Scientist: The binder covers a surface of strands and loops on a bacterial DUF1653 domain-containing protein, where exposed hydrophobic side chains lie among charged ones.

The target sequence is: MTVRPGRYRHYKGKDYQVIGTARHSETEEELVVYRTLYGDHDLWVRPLEMFTGHVTVDGEAYPRFTFINEDV

The starting minibinder is: ELKPSDYTVSAKAVEAKKDELTLKFTFRRKKDGSEREAIRPIPAKGKAMRKVIDELKEKLKDGGVFEGEAAKPKNDDDPAFRLRPRKANQ

Here is the predicted structure of the unmutated complex.
């Protein structure tokens, strides 16, 4: 599974910019490096699984983050 | 498994090139102080990524680091690591 750098939309409506991924040297666990496109634009990191997972809303599964584009 | 609440995190530049920034993330487990590291070169491909990379280089120059721990983004129910810049020798 790959996470392309670019703009992503969280299922609750706010956008984030993925900067890239990092690989943990000992566990090969991947991490997503991103920033908010709202508020103070803070830098954030989370495990790849927590970025690429799905949520269930009214019995329907949706991606937690949806790729929008490789925008500016 | 890396659970954000179990760790603190820091990030620093290990190599800054004109068109690339290599970051090292260090995750320190709160329970015993053991450390895990992740290293990633981030190329400045495109206008938006160039702007981000230039901003990060400025904040990380002269021994600057990002430090932080688990928090929830305002629009998200799951915790992640929020990183804030901190200059060396504050």
């Amino acid at each position: 599974m790959t996470v392309r750098p670019g703009r992503y939309r969280h299922y609750k409506g706010k956008d984030y910019q993925v900067i890239g991924t990092a690989r943990h040297s000992e566990t090969e666990e991947e991490l997503v490096v991103y920033r908010t496109l709202y508020g103070d634009h803070d830098l954030w990191v989370r495990p790849l699984e927590m970025f690429t997972g799905h949520v269930t809303v009214d019995g329907e599964a949706y991606p937690r983050f949806t790729f929008i584009n490789e925008d500016v | 498994e890396l659970k954000p609440s179990d760790y603190t995190v820091s990030a620093k530049a290990v190599e800054a090139k004109k068109d690339e920034l290599t970051l090292k993330f260090t995750f320190r487990r709160k329970k015993d102080g053991s450390e895990r590291e992740a290293i990633r070169p981030i190329p400045a491909k495109g206008k938006a990524m160039r702007k981000v990379i230039d901003e990060l280089k400025e904040k990380l120059k002269d021994g600057g680091v990002f430090e932080g721990e688990a928090a929830k983004p305002k629009n998200d129910d799951d915790p992640a690591f929020r990183l804030r810049p901190r200059k060396a020798n504050q």

How do they fit together?

Colleague: Binder strand 5 pairs with the target's backbone at L43 and V45, and strand 3 runs beside target T21 to S25. Binder helix 1 covers target I19, while an acidic binder loop faces target K12, R46 and R64. The structures and binding changes all come from a computer model's assessment of each interface, not from measurement.

Scientist: The first mutant combines E1->A, V52->I and R84->Q. In the binder, E1 grazes target E29, helix residue V52 rests on target I19, and R84 forms a salt bridge with target D42. What happens?

Colleague: The modelled interaction is about the same, so the starting design remains the running best. I52 reaches target Q17 and R35 as well as I19, A1 makes only glancing contact, and Q84 loses the bridge. Added packing may offset the lost charge pair.

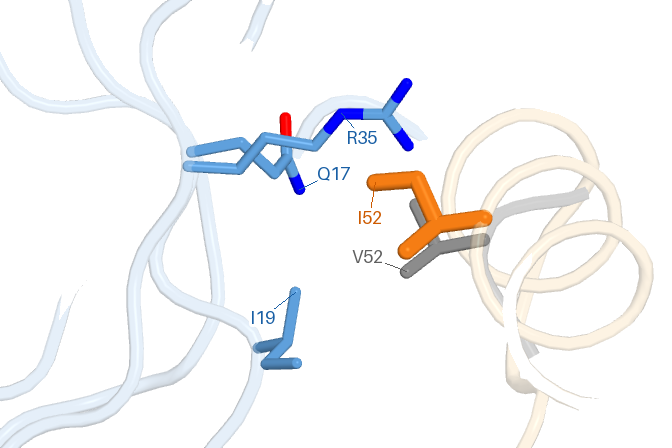
V52->I beside target Q17, I19 and R35, with the old side chain gray, the new one orange and target residues blue. Here and below, any dashes link polar atoms that lie close in one sampled model; the text follows the consensus of the predictions, so the two can differ.

Scientist: What about E37->D in strand 3, where the glutamate makes backbone hydrogen bonds with target S25?

Colleague: Predicted binding holds level, and the mutation is dropped. D37 merely brushes target H24, while binder D77 and D78 gain hydrogen bonds to target Y11 and R46, which might compensate.

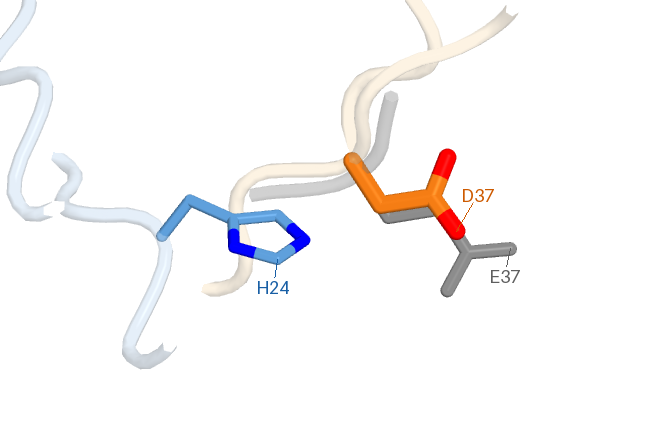
E37->D beside target H24.

Scientist: Next come P4->D, R40->E and K47->E. Binder P4 skims target P47 and M50, and K47 has no lasting contact. R40, in strand 3, lies against target T21 and A22 and hydrogen-bonds to the T21 backbone.

Colleague: This mutant is predicted to bind more weakly and is discarded. It cannot be placed reliably on the target, so there are no contacts to explain the loss or to implicate any one of the added acids.

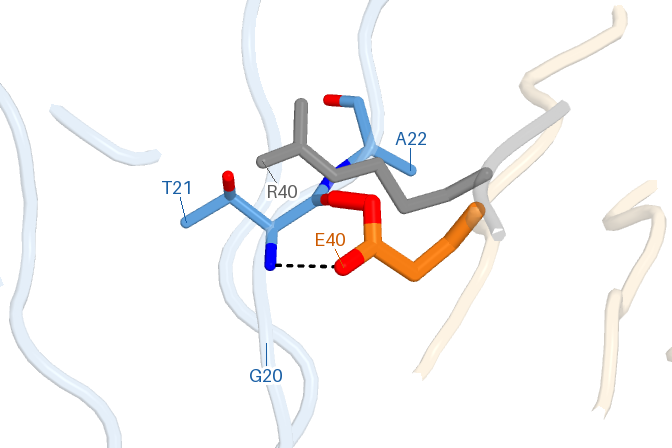
R40->E beside target G20, T21 and A22.

Scientist: And I53->V, at a helix 1 position without a steady target partner?

Colleague: There is no clear predicted change, and I53 stays. Valine also finds no partner, so the missing methyl group probably matters little to the interface.

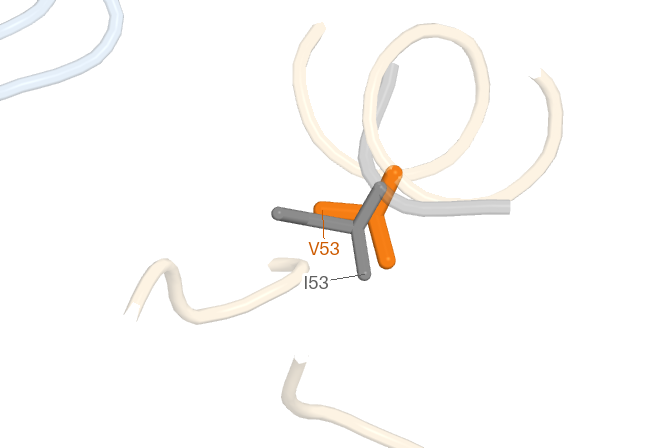
I53->V, with no target residue near enough to draw.

Scientist: Take P41->T, P73->D and K74->A together. P41 in strand 3 has no regular contact. In the binder's loop, P73 leans on target W44 and K74 grazes target Y38.

Colleague: The modelled interaction gets stronger, making this the running best. D73 keeps the contact with target W44, adds packing against Y16, and hydrogen-bonds to Y16 and Y38. T41 and A74 make no steady contact. A carboxylate suits tyrosine hydroxyls, but removing prolines also frees the backbone, and the credit cannot be assigned to one mutation.

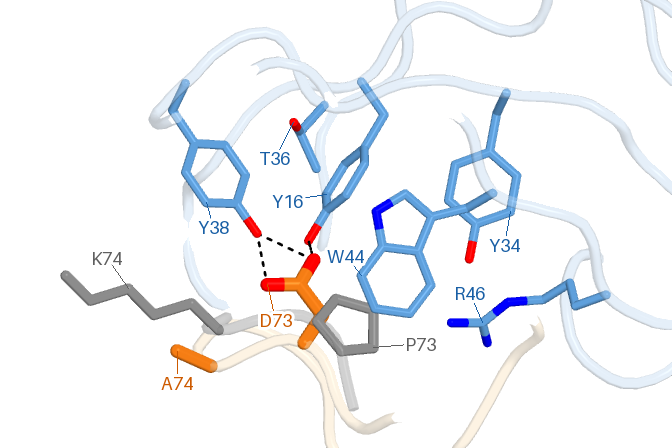
P73->D and K74->A near target Y16, Y38 and W44.

Scientist: On that background, what does M49->E do? The methionine sits in helix 1, against target I19.

Colleague: Expected binding is similar, so M49 remains. The glutamate lies against target P5 instead, and the binder's acidic loop loses some contacts. Methionine seems dispensable here, perhaps because binder I42 and V52 also cover I19.

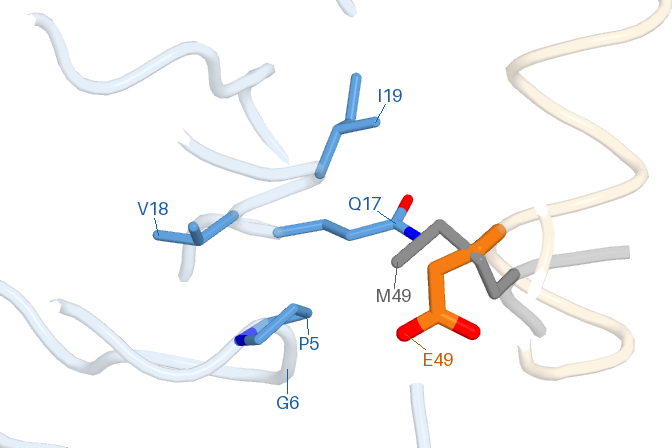
M49->E near target P5, Q17 and I19.

Scientist: How about R84->K? This strand 5 arginine now forms salt bridges with target D40 and D42.

Colleague: The prediction hardly moves, and R84 is retained. Lysine keeps the bridge to D42, which suggests that the one to D40 adds little.

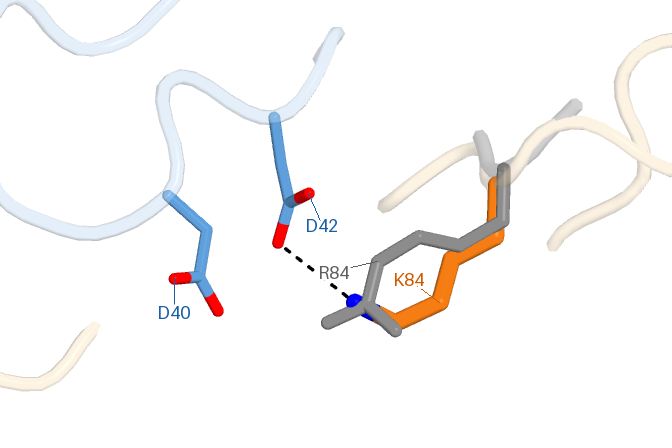
R84->K beside target D40 and D42.

Scientist: Then R40->A alone, replacing the side chain that lies along target T21 and A22 and bonds to the T21 backbone?

Colleague: That brings a predicted gain and joins the running best. A40 still touches target A22. Binder I39 now pairs its backbone with target R23, and binder L83 adds packing against target W44 and V45, though binder E37 loses a bond to target S25. A small side chain plausibly lets strand 3 settle against the target's strand.

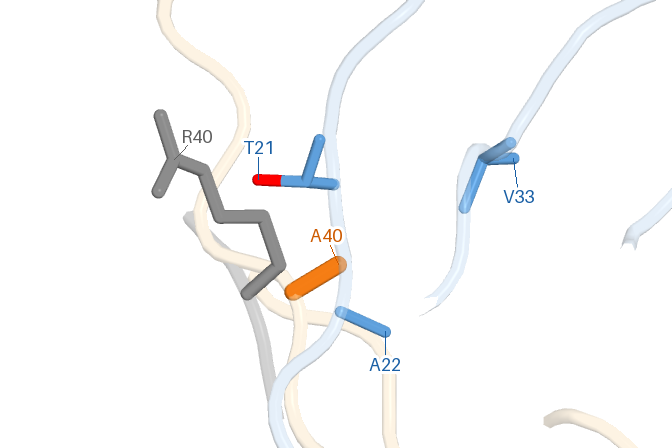
R40->A near target T21, A22 and V33.

Scientist: What of L83->I in strand 5? The leucine pairs its backbone with target L43 and nestles against L43, W44 and V45.

Colleague: Modelled binding is much the same, and leucine stays. Isoleucine preserves the backbone pairing and packing with target L43, but not the other contacts. An aliphatic side chain of equal size appears to suffice.

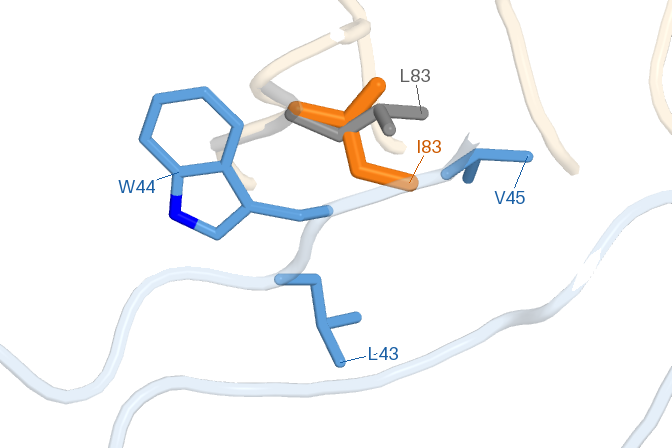
L83->I beside target L43, W44 and V45.

Scientist: Now V52->T, N75->L and F81->W. Binder V52 touches target I19. Loop residue N75 hydrogen-bonds to target H10 and Y16 and lies against K12 and K14. F81, in strand 5, meets target V45 through both backbone and side chain.

Colleague: Together they are predicted to be neutral and are not kept. T52 hydrogen-bonds to target Q17 and touches R35. L75 stays against the target lysines, with a backbone bond to K12, and W81 extends its packing to target R46 and P47. The new contacts may simply balance those given up.

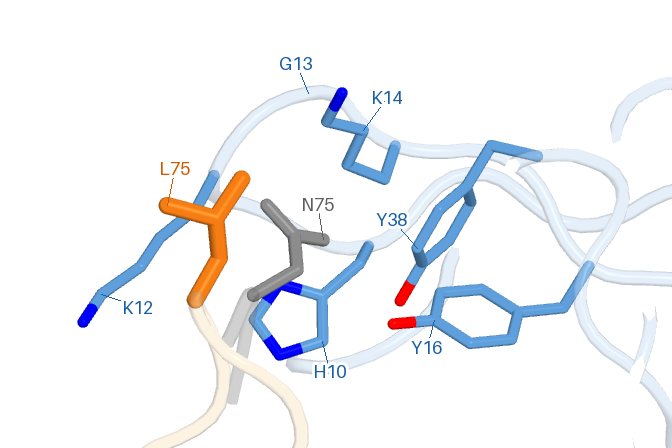
N75->L near target H10, K12, K14 and Y16.

Scientist: What follows from D77->G, where the loop aspartate has a salt bridge to target K12?

Colleague: Computed binding is essentially unchanged, and the running best stands. Glycine makes no steady contact, while binder N75 shifts onto target Y38. The bridge may be worth little, as is common where water competes for the charges.

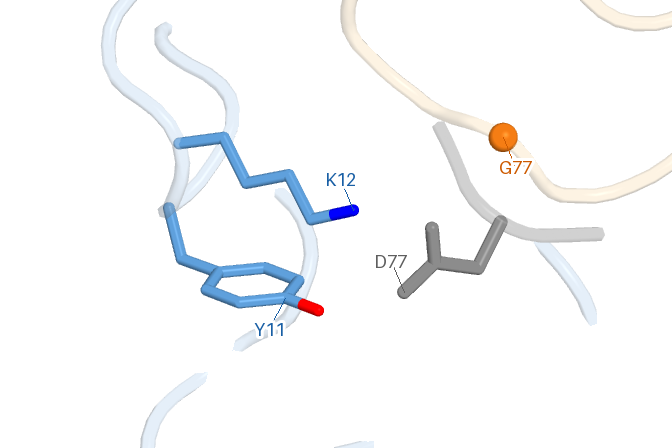
D77->G beside target Y11 and K12.

Scientist: Consider A80->R, F81->Q and L83->Y, all in strand 5. A80 sits against target W44 and R46, while F81 and L83 pair with and cover the target stretch from L43 to V45.

Colleague: The predicted loss is large, and all three are rejected. No dependable bound arrangement emerges. Arginine near target R46 could be crowded or repelled, and glutamine and tyrosine could spoil the hydrophobic fit, but these possibilities cannot be separated.

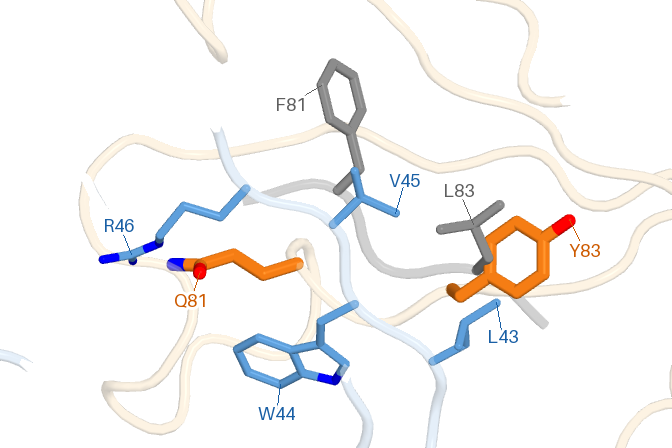
L83->Y and F81->Q beside target L43, W44, V45 and R46.

Scientist: And D73->V? The aspartate hydrogen-bonds to target Y16 and Y38 and rests against Y16 and W44.

Colleague: It is expected to bind about equally well, so D73 stays. Valine keeps the packing without those hydrogen bonds. That suggests they are optional, and cautions against crediting them for the earlier predicted gain.

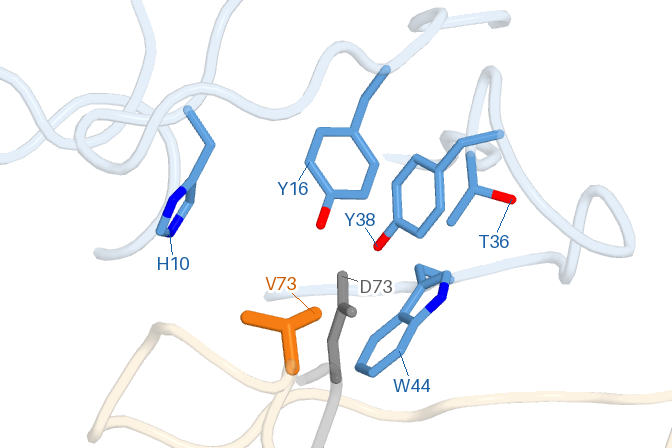
D73->V near target Y16, Y38 and W44.

Scientist: Another mutant has L2->N, F27->W and L83->A. Binder L2 and the strand 2 residue F27 both touch target L31, and L83 covers target L43 to V45.

Colleague: The modelled interaction gets much weaker, so none is adopted. N2 loses its contact, while W27 touches target H24 and L31. A83 keeps its backbone bond but no packing, and binder F81 stops packing against target V45. Lost hydrophobic contact is a likely cause, though no single mutation is isolated.

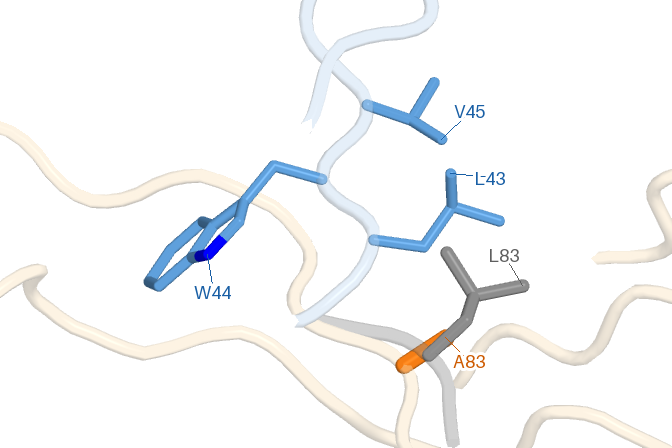
L83->A beside target L43, W44 and V45.

Scientist: What about F27->H, A48->L and K72->D? Binder F27 meets target L31, A48 in helix 1 meets target V72, and binder K72 just brushes target W44.

Colleague: This is expected to be a weaker binder and is set aside. H27 trades target L31 for H24, L48 adds target Q17, and D72 still only brushes W44. Binder R36 also leaves target H24. These shifts do not clearly explain the loss.

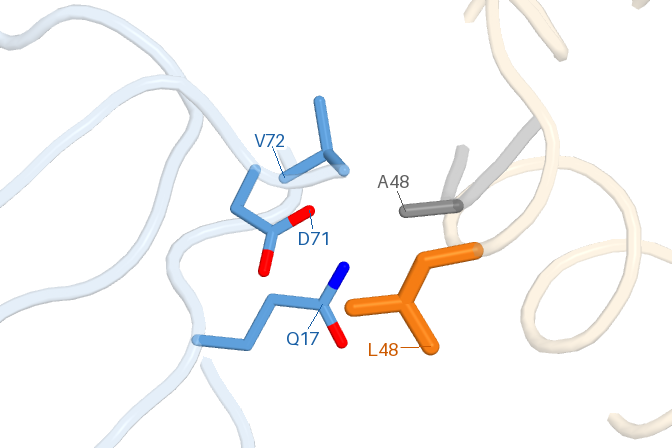
A48->L near target Q17, D71 and V72.

Scientist: How does N75->W fare, given the asparagine's bonds to target H10 and Y16 and its contact with K12 and K14?

Colleague: Predicted binding stays roughly where it is, and N75 remains. Tryptophan retains the backbone bond to target H10 and lies against K14 and Y38. Along with the leucine mutant, this suggests a tolerant position.

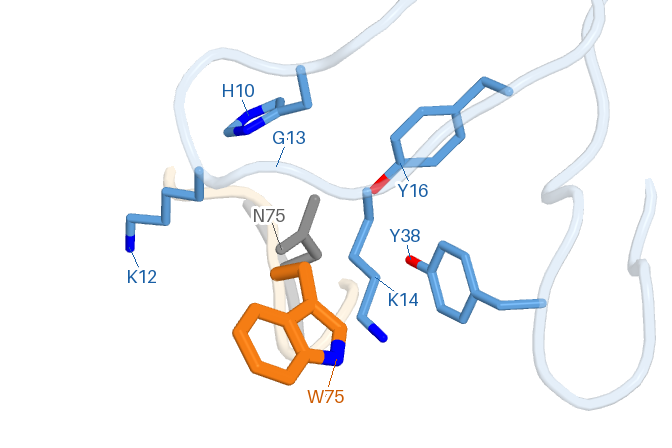
N75->W near target H10, K14 and Y38.

Scientist: And E1->S, at the binder's N terminus, where the glutamate lies against target E29?

Colleague: This mutant is predicted to bind more tightly and becomes the running best. S1 makes a backbone hydrogen bond to E29, and the close pairing of negative charges is gone. Both may help. Alanine also removes that charge, with no predicted gain, but it lacks the bond and comes with other mutations.

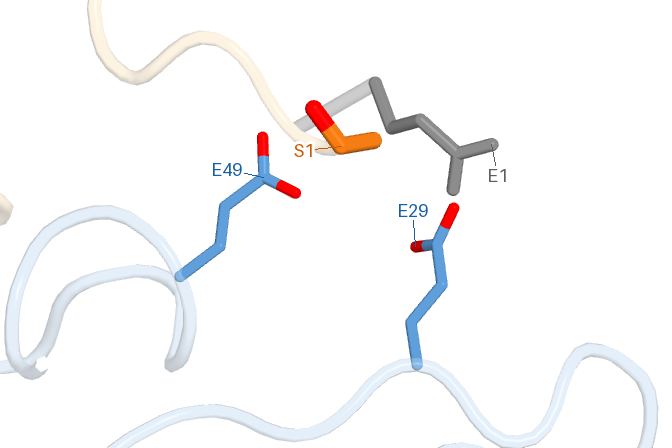
E1->S beside target E29 and E49.

Scientist: What does L83->H do, in place of the leucine lying across target L43, W44 and V45?

Colleague: It is predicted to bind far more weakly, so leucine is kept. Histidine still pairs with target L43 and touches L43 and V45, but misses W44, and the binder's acidic loop loses bonds to target R46 and R64. Isoleucine misses W44 too without a predicted penalty, so the likelier problem is a polar ring in a hydrophobic site.

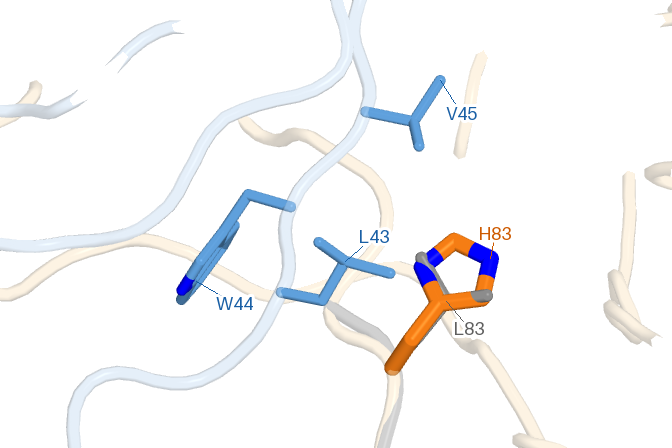
L83->H beside target L43, W44 and V45.

Scientist: Take F27->Q, E55->Q and D78->I. Binder F27 touches target L31, and E55 in helix 1 forms a salt bridge with target R35. Loop residue D78 bridges to target R64, touches M50 and has a backbone bond to R46.

Colleague: The modelled interaction is comparable, leaving the running best in place. Q27 still meets target L31, Q55 only grazes R35, and I78 lies against R46, M50 and R64. Binder L2 moves from target L31 to P47. New packing may make up for the lost salt bridges.

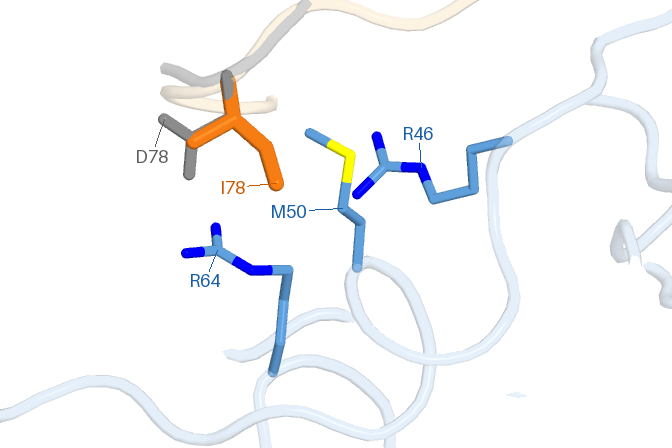
D78->I beside target R46, M50 and R64.

Scientist: Which design comes out best overall?

Colleague: The one carrying E1->S, R40->A, P41->T, P73->D and K74->A. It shows a large predicted gain over the start, and its interface is modelled with confidence.

Its sequence is: SLKPSDYTVSAKAVEAKKDELTLKFTFRRKKDGSEREAIATIPAKGKAMRKVIDELKEKLKDGGVFEGEAAKDANDDDPAFRLRPRKANQ

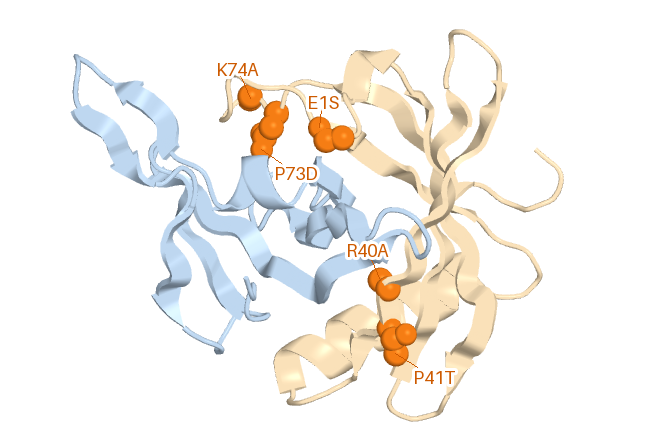
The final complex, with the target pale blue, the binder pale orange and side chains that differ from the start as orange spheres.

Scientist: So what does this target want from a binder?

Colleague: The predictions favor backbone pairing supported by hydrophobic packing. Binder F81 and L83 pair with target V45 and L43, with binder F25, F66 and A80 packed around that strand. Position 83 has the clearest preference, for an aliphatic side chain such as leucine or isoleucine. In strand 3, a small alanine at 40 is favored, apparently helping binder I39 pair with target R23. At position 1, neutral serine suits the neighboring target E29.

The binder's loop allows more freedom. Aspartate or valine at 73 can cover target Y16 and W44, and position 75 accepts a bulky ring. Its acids complement target K12, R46 and R64, although individual salt bridges often seem expendable.

The predictions argue against histidine at 83 and glutamate at 1. Less specifically, they disfavor the combinations that put bulky polar residues along strand 5, remove the leucines at 2 and 83, add acids at 4, 40 and 47, or join H27 with L48 and D72.